# Substitutions in a minibinder against a Plesiomonas lytic exotransglycosylase

Arginine, lysine and tyrosine make a demanding binding surface, because their polar ends are costly to strip of water while their hydrocarbon portions favor burial. Such a surface, largely helical, faced a 73-residue minibinder on the peptidoglycan lytic exotransglycosylase of Plesiomonas shigelloides.

Target sequence: MKKMQSWLGIAVVALVLAGCAGSQGSHRGPKPNYSSDVLSYRAKQYMPAIKKASRRYNVDEKLITALIQVESSFDPNAISRSNAIGLMQIKRDTAGREVFRVYKNSSGMPSKAYLLNPYNNIDTGTAYLSILRDRQLAGIRHPKSMRYAMMAAYSNGAGALLRSFHPDKKKAIQKINRMSPEQVYSYINQQHNDAQARRYIYKLTTVYNSI

Starting binder sequence: SKRERLAAMNRALDRSTQELQAVAALIKAQRARPGSRTTPEGRRRHRRLRRRLDALDAEQDAIEDEIRRIKAE

Backbone model:
Amino acid sequence: MKKMQSWLGIAVVALVLAGCAGSQGSHRGPKPNYSSDVLSYRAKQYMPAIKKASRRYNVDEKLITALIQVESSFDPNAISRSNAIGLMQIKRDTAGREVFRVYKNSSGMPSKAYLLNPYNNIDTGTAYLSILRDRQLAGIRHPKSMRYAMMAAYSNGAGALLRSFHPDKKKAIQKINRMSPEQVYSYINQQHNDAQARRYIYKLTTVYNSI
Amino acid sequence: SKRERLAAMNRALDRSTQELQAVAALIKAQRARPGSRTTPEGRRRHRRLRRRLDALDAEQDAIEDEIRRIKAE
């Protein structure tokens, strides 16, 4: 029997790079804050939306908050060169379409105007985090390990994350479950196949731990 | 080749990221010292480290842009 390669095919969700894009010319996009324990001054006004999405999808408020800080510095109008949109830098045709498929039973995707609305953006991005947790990353047992996996999957997709651990999804999840959460973090930070994901997990974890 | 160029860019991104993490550790240590926020010397050192951190972050953005450009070829 041929060895089955198991991966989820959501690797096209490359939302993280949008918030950091733009080495050419003048970009007015927000910059990540690697060394600050302080969120953007804009953060306070979006906390009600974060709490609502957290309750609706059972996703950690700190994770949502840290992710928005890294992706857009809480700028609701941020749009990347690759058309990642708003607070959580959502791409319409990848994460947006997946959320519509799973939660709305629709083959469509959110409009740009829909995603520029802060409440819709936070709801959609948080829904996507729940899809990553409940479908693509299902079987990871330790809550902290799941959080690290969700962080990396948001940046470069669950498929790329799991393939970094093992070509077979089931064995990748078993390997994660044999590790401590600290070992899972270190593995992603040092061994993920994509350097962008290695950078991203450091950025997001640093913000997460500061709030 | 495209593969070799991407590998070189990924290594460059890793080196820059490691240096940024080292500078971030220096900022954390400097902020824990008495007078770091209130003396002119403390404030100058903090600003210098912050400028270095920001420069490394911009460098990493540029490397990631180059990676995207190479992938799009």
């Amino acid at each position: 029997m041929k060895k089955m390669q198991s991966w989820l095919g959501i690797a096209v969700v490359a939302l993280v790079l949008a918030g950091c894009a733009g080495s050419q010319g003048s970009h007015r996009g927000p910059k990540p804050n690697y060394s600050s324990d302080v969120l953007s001054y804009r953060a306070k006004q979006y906390m009600p939306a974060i709490k609502k999405a957290s309750r609706r999808y059972n996703v950690d408020e700190k994770l949502i908050t840290a992710l928005i800080q890294v992706e857009s510095s809480f700028d609701p109008n941020a749009i990347s060169r690759s058309n990642a949109i708003g607070l959580m830098q959502i791409k319409r045709d990848t994460a947006g379409r997946e959320v519509f498929r799973v939660y709305k039973n629709s083959s469509g995707m959110p409009s740009k105007a829909y995603l520029l609305n802060p409440y819709n953006n936070i709801d959609t991005g948080t829904a996507y985090l729940s899809i990553l947790r409940d479908r693509q990353l299902a079987g990871i047992r330790h809550p902290k390990s799941m959080r690290y996996a969700m962080m990396a999957a948001y940046s470069n997709g669950a498929g790329a994350l799991l393939r970094s651990f093992h070509p077979d999804k089931k064995k990748a999840i078993q390997k994660i479950n044999r590790m401590s959460p600290e070992q899972v973090y270190s593995y992603i930070n040092q061994q993920h196949n994509d350097a962008q994901a290695r950078r991203y997990i450091y950025k997001l974890t640093t913000v997460y731990n500061s709030i | 080749s495209k593969r070799e160029r991407l590998a070189a860019m990924n290594r460059a991104l890793d080196r820059s990221t490691q240096e940024l993490q080292a500078v971030a550790a220096l900022i954390k240590a400097q902020r824990a010292r008495p007078g770091s926020r209130t003396t002119p010397e403390g404030r100058r050192r903090h600003r210098r480290l912050r400028r270095r951190l920001d420069a490394l972050d911009a460098e990493q953005d540029a490397i990631e842009d180059e990676i995207r450009r190479i992938k799009a070829e």

All structures and changes in binding were computational predictions, and none was confirmed by measurement. Each mutant was made from, and compared with, the best design so far, called the baseline.

At the start, binder helix 1 laid Asn10 and Leu13 against target Ala195, paired Asp14 with target Arg198, and rested Gln21 on target Tyr202. From binder helix 2, Asp57, Gln60, Asp61 and Glu64 converged on target Arg199.

## 1. Aspartate 65 to asparagine

The aspartate 65 to asparagine substitution was predicted to reduce affinity sharply. On binder helix 2, Asp65 had only grazed target Ser23 and Gln24, yet the mutant could not be placed reliably. Losing negative charge near a basic site may have mattered, but those slight contacts did not explain so large an effect.

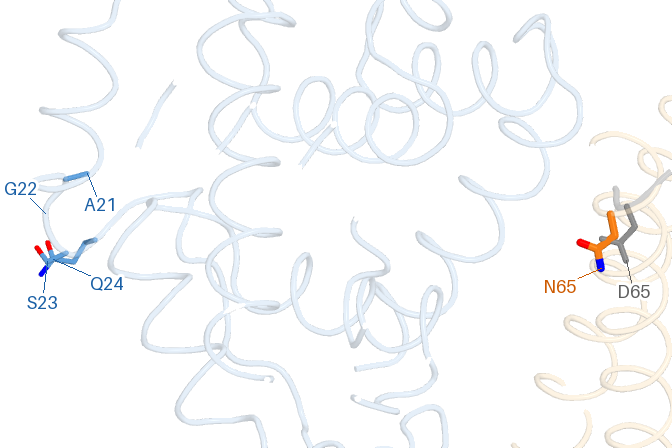
Aspartate 65 to asparagine, with the old side chain gray, the new one orange, and target residues including Ser23 and Gln24 blue. Each close-up shows one of several predicted models, with close polar atoms joined by dashes; some don't hold up in repeat predictions, and the text doesn't count them.

## 2. Isoleucine 27 to valine

For isoleucine 27 to valine, predicted binding showed essentially no change from the baseline. Neither side chain made a lasting target contact from this helix 1 position, which probably made the lost carbon dispensable. The pose shifted, and the substitution was not kept.

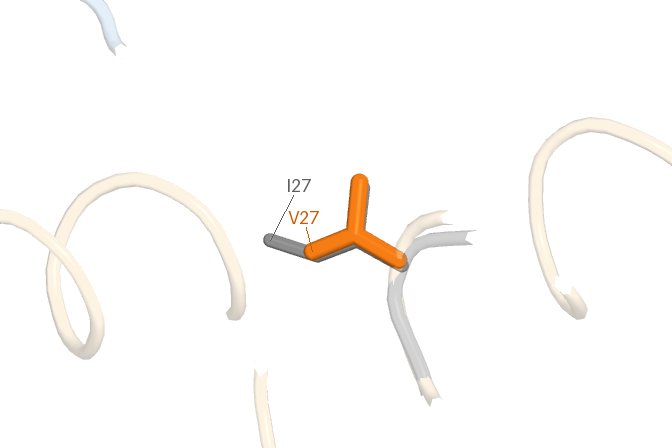
Isoleucine 27 to valine, with the old binder laid onto the new pose and no target residue near enough to draw.

## 3. Aspartate 57 to tyrosine and alanine 62 to threonine

With aspartate 57 to tyrosine and alanine 62 to threonine, the binder was expected to bind far less tightly. Binder Asp57 had formed a salt bridge with target Arg199 and had hydrogen-bonded to and packed against target Tyr34, whereas binder Ala62 merely brushed target Ser23. No dependable binding arrangement emerged. Loss of the carboxylate seemed the likelier cause, but the substitutions were not separated.

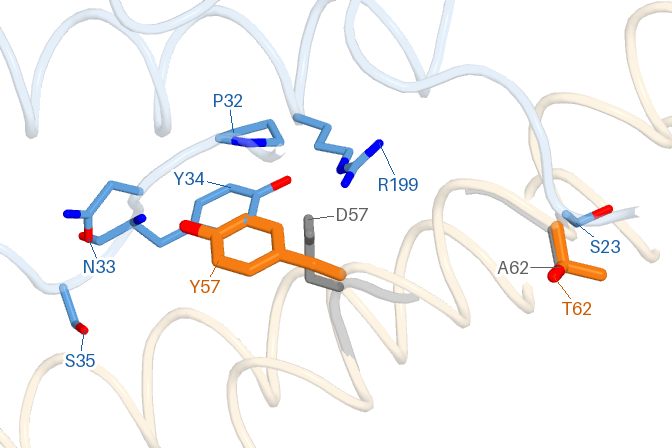
Aspartate 57 to tyrosine and alanine 62 to threonine, laid onto the earlier pose near target Ser23, Tyr34 and Arg199.

## 4. Leucine 53 to tyrosine and arginine 68 to aspartate

The binder bearing leucine 53 to tyrosine and arginine 68 to aspartate outperformed the baseline in predicted binding. As the pose shifted, position 53 on helix 2 traded a faint contact with target Tyr34 for one with target Tyr202. Binder Asp68 grazed target Gln196, whereas the arginine had lacked a steady partner.

A more negative helix may have suited the basic site, but neither substitution could be credited alone. Both entered the baseline.

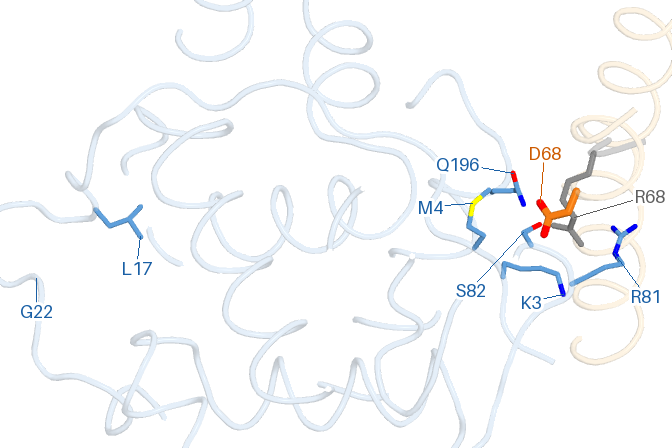
Arginine 68 to aspartate, with target residues including Arg81, Ser82 and Gln196.

## 5. Aspartate 57 to glutamine and aspartate 68 to glutamate

Carrying aspartate 57 to glutamine and aspartate 68 to glutamate, the binder was predicted to bind less readily. In the baseline, binder Asp57 made salt bridges to target Arg199 and Lys203, plus a backbone hydrogen bond to Arg199. In the altered pose, binder Gln57 only skimmed that arginine, while binder Glu68 lightly touched target Ser82 and Gln196. The lost ion pairs offered a plausible explanation, and neither substitution was kept.

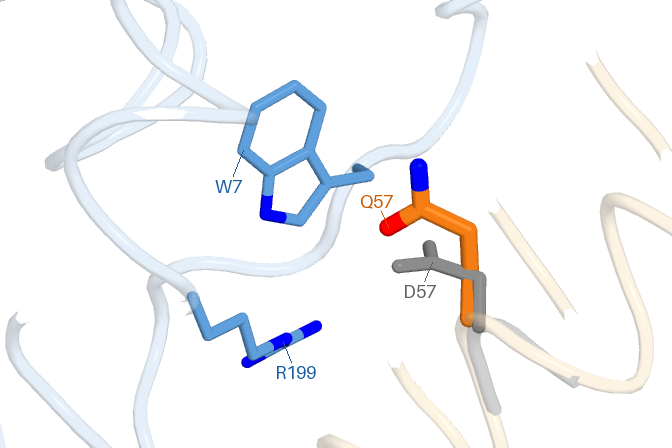
Aspartate 57 to glutamine near target Trp7 and Arg199, with the old binder laid onto the new pose.

## 6. Leucine 13 to asparagine and glutamate 64 to leucine

Together, leucine 13 to asparagine and glutamate 64 to leucine greatly reduced predicted affinity. Binder Leu13 had rested on target Ala195 and Gln196, while binder Glu64 lay against target Gln196 and Arg199 and formed a salt bridge with the latter. The mutant's placement was uncertain. A nonpolar contact had become polar and a charged partner had become hydrocarbon, and either could have been responsible.

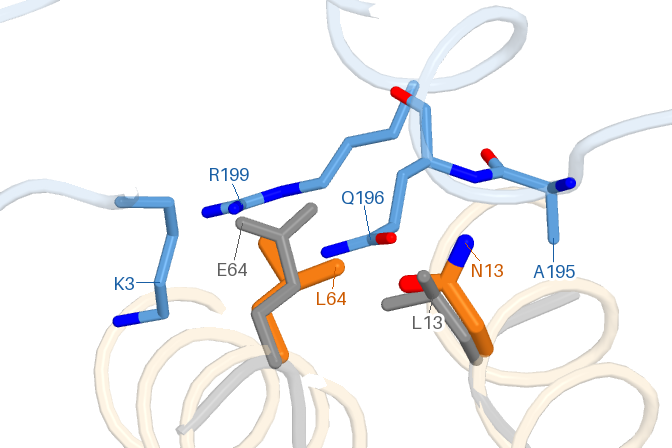
Leucine 13 to asparagine and glutamate 64 to leucine, laid onto the earlier pose near target Ala195, Gln196 and Arg199.

## 7. Aspartate 57 to glutamine

Aspartate 57 to glutamine alone gave a predicted regression from the baseline. The salt bridges to target Arg199 and Lys203 and the backbone hydrogen bond again gave way to a glancing contact with Arg199. In the shifted pose, binder Glu64 gained a hydrogen bond to target Gln196, apparently too little to compensate. This substitution was thus enough for a setback like that of mutant 5, suggesting that position 57 needed its charge.

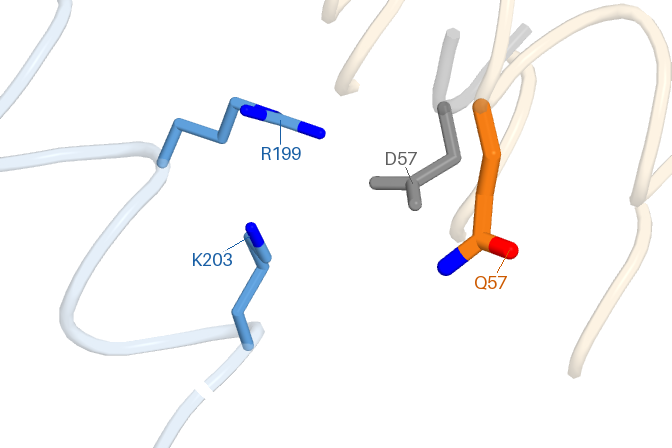
Aspartate 57 to glutamine beside target Arg199 and Lys203.

## 8. Alanine 24 to leucine

With alanine 24 to leucine, the binder was expected to bind much less tightly. On helix 1, Ala24 had just reached target Tyr202, and the leucine mutant yielded no trustworthy pose. The branched side chain may have needed more room than was available beside the ring.

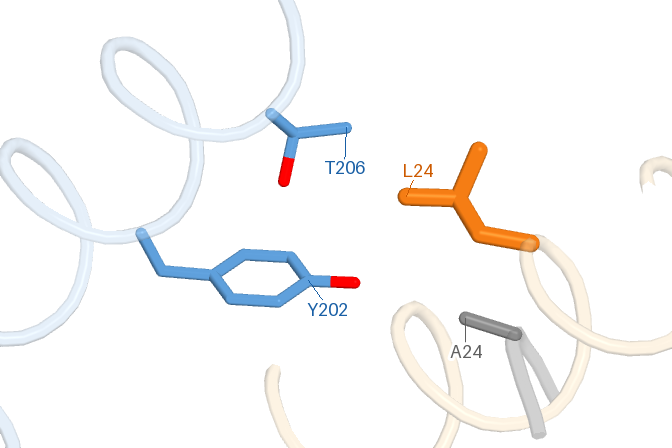
Alanine 24 to leucine beside target Tyr202 and Thr206.

## 9. Aspartate 61 to glutamate

The binder bearing aspartate 61 to glutamate was predicted to underperform the baseline. The pose moved, and this helix 2 residue switched its salt bridge from target Arg199 to target Lys203. Since the charge was unchanged, the extra methylene probably placed the carboxylate less favorably.

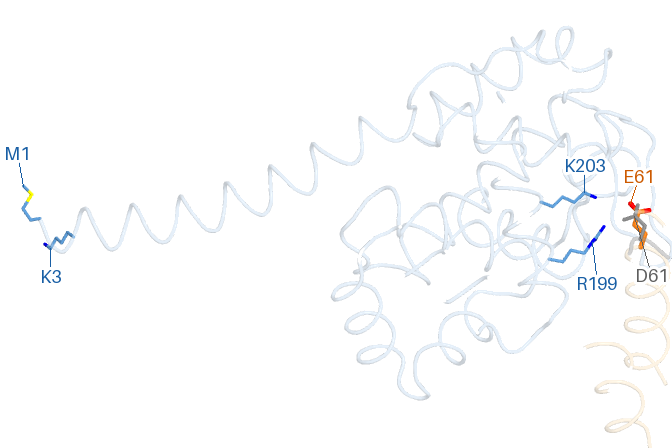
Aspartate 61 to glutamate, with target residues including Arg199 and Lys203.

## 10. Aspartate 61 to tyrosine

With aspartate 61 changed to tyrosine, the modelled binder engaged the target far less readily. The salt bridge to target Arg199 was replaced by hydrogen bonds to target Lys203 and the backbone of target Val70. Binder Leu13 also settled against the arginine in the new pose. Both replacements at position 61 had lost the ion pair with target Arg199, suggesting that other contacts were poor substitutes for it.

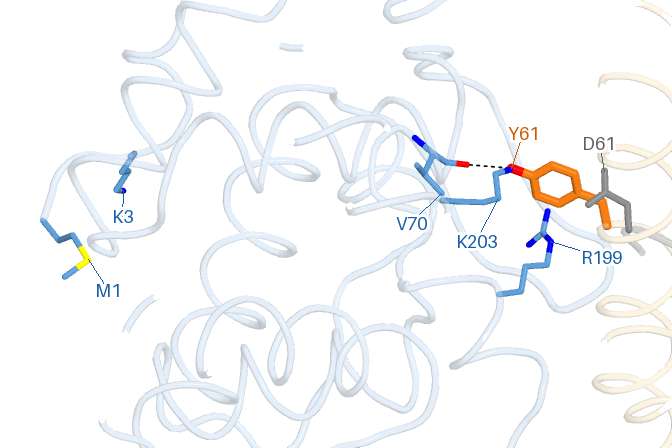
Aspartate 61 to tyrosine, with target residues including Val70, Arg199 and Lys203.

## 11. Glutamate 64 to arginine and lysine 71 to arginine

The glutamate 64 to arginine and lysine 71 to arginine substitutions severely reduced computed affinity. Binder Glu64 had paired with target Arg199, and binder Lys71 had hydrogen-bonded to target Gln196. No convincing complex was obtained for the mutant. Charge reversal at position 64 plausibly repelled the target arginine, although a contribution from position 71 could not be excluded.

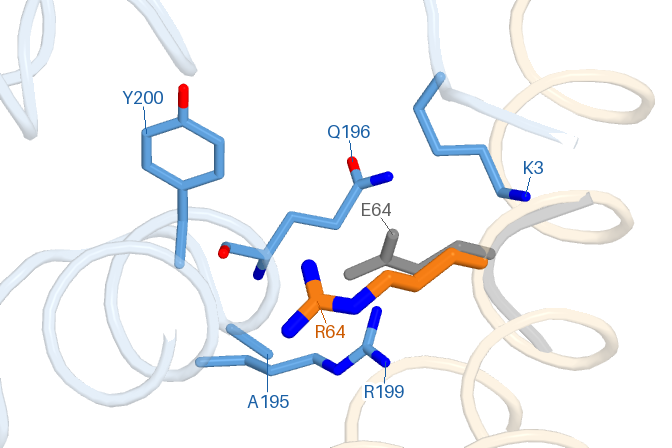
Glutamate 64 to arginine, laid onto the earlier pose near target Gln196, Arg199 and Tyr200.

## 12. Threonine 17 to leucine

Threonine 17 to leucine gave a predicted improvement on the baseline. From helix 1, the threonine had leaned only on target Arg199, whereas leucine spanned target Arg198, Arg199 and Tyr202. Its larger nonpolar surface probably suited the arginine stems and the aromatic ring. Although the pose shifted and binder Asp57 lost its salt bridge to target Lys203, this mutant became the baseline.

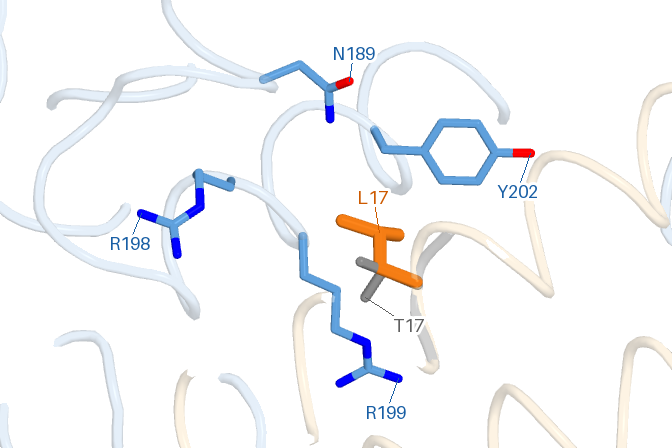
Threonine 17 to leucine near target Arg198, Arg199 and Tyr202, with the old binder laid onto the new pose.

## 13. Leucine 20 to glutamine

With leucine 20 to glutamine, the binder was expected to bind more tightly. Both side chains lay against target Tyr202 from helix 1, but in the adjusted pose binder Tyr53 also packed against that ring and formed a hydrogen bond with the residue. The benefit may therefore have been indirect, with glutamine allowing the tyrosines to meet. Gln20 was carried forward.

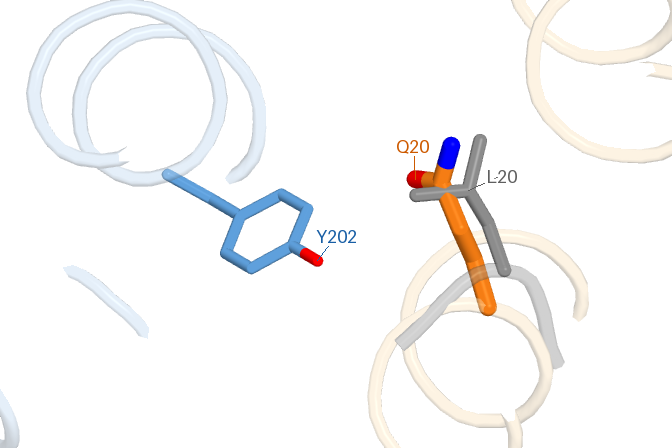
Leucine 20 to glutamine beside target Tyr202.

## 14. Tyrosine 53 to glutamine

The binder bearing tyrosine 53 to glutamine fell far below the baseline in predicted binding. The hydrogen bond and packing with target Tyr202 dwindled to a marginal contact. In the shifted pose, binder Arg50 hydrogen-bonded to target Ser35 and binder Ile67 met target Gln196, without making up the loss. Glutamine can also form hydrogen bonds, so the reach and flat surface of the ring probably mattered.

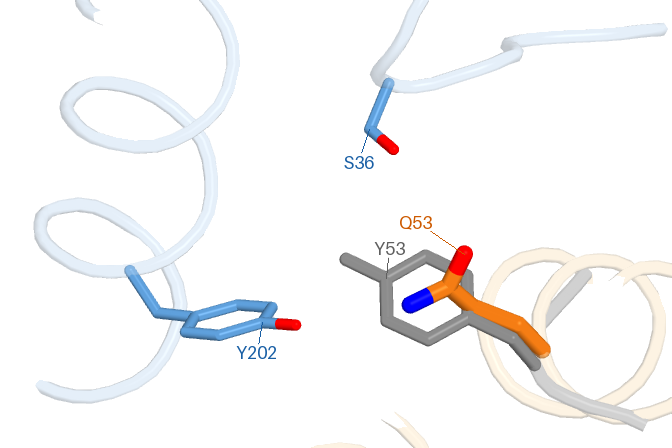
Tyrosine 53 to glutamine near target Ser36 and Tyr202, with the old binder laid onto the new pose.

## 15. Aspartate 57 to glutamate

Carrying aspartate 57 to glutamate, the binder was predicted to bind about as before. Despite a shift in pose, glutamate preserved the salt bridge and backbone hydrogen bond to target Arg199. Unlike position 61, this position appeared to accept either length of acid. The baseline retained aspartate.

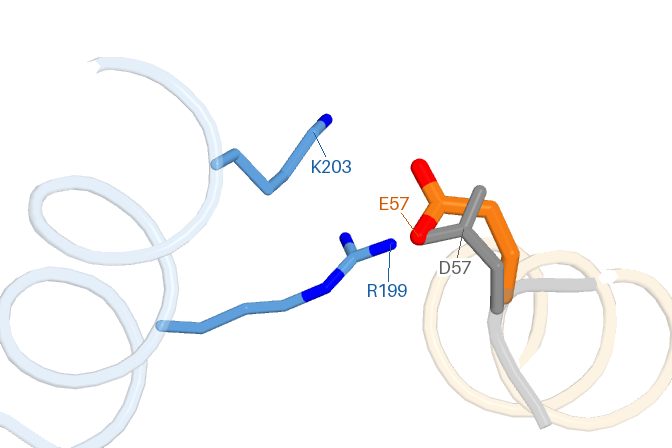
Aspartate 57 to glutamate beside target Arg199 and Lys203.

## The best design and what the predictions favored

The best design combined threonine 17 to leucine, leucine 20 to glutamine, leucine 53 to tyrosine and arginine 68 to aspartate. It ranked far above the start in predicted binding, and its interface was modelled with confidence.

Final binder sequence: SKRERLAAMNRALDRSLQEQQAVAALIKAQRARPGSRTTPEGRRRHRRLRRRYDALDAEQDAIEDEIDRIKAE

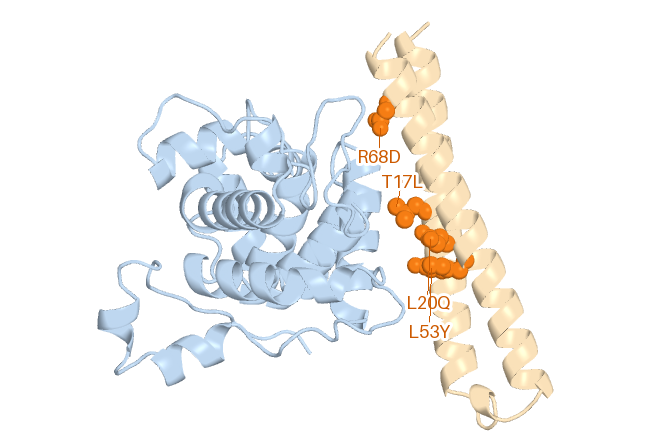
The final complex, with the target pale blue, the binder pale orange, and side chains that differ from the start as orange spheres.

The predictions favored surrounding target Arg199 with acids at binder positions 57, 61 and 64, supported by a hydrogen bond from binder Gln60. Position 57 accepted aspartate or glutamate, while position 61 preferred aspartate. The case for glutamate at 64 rested on its contacts and on double mutants.

They also favored close packing around target Tyr202, with leucine at binder position 17, glutamine at 20 and tyrosine at 53, alongside the unchanged Gln21. Elsewhere, binder Asn10 and Leu13 covered target Ala195, binder Asp14 paired with target Arg198, and binder Lys71 hydrogen-bonded to target Gln196, though none of these was varied alone.

The changes to avoid, by these predictions, were removing or reversing the charges facing target Arg199, lengthening binder Asp61, putting bulk at binder Ala24, and giving up the ring of binder Tyr53. Neutralizing binder Asp65 was also strongly disfavored in the starting design, despite its slight contact with the target.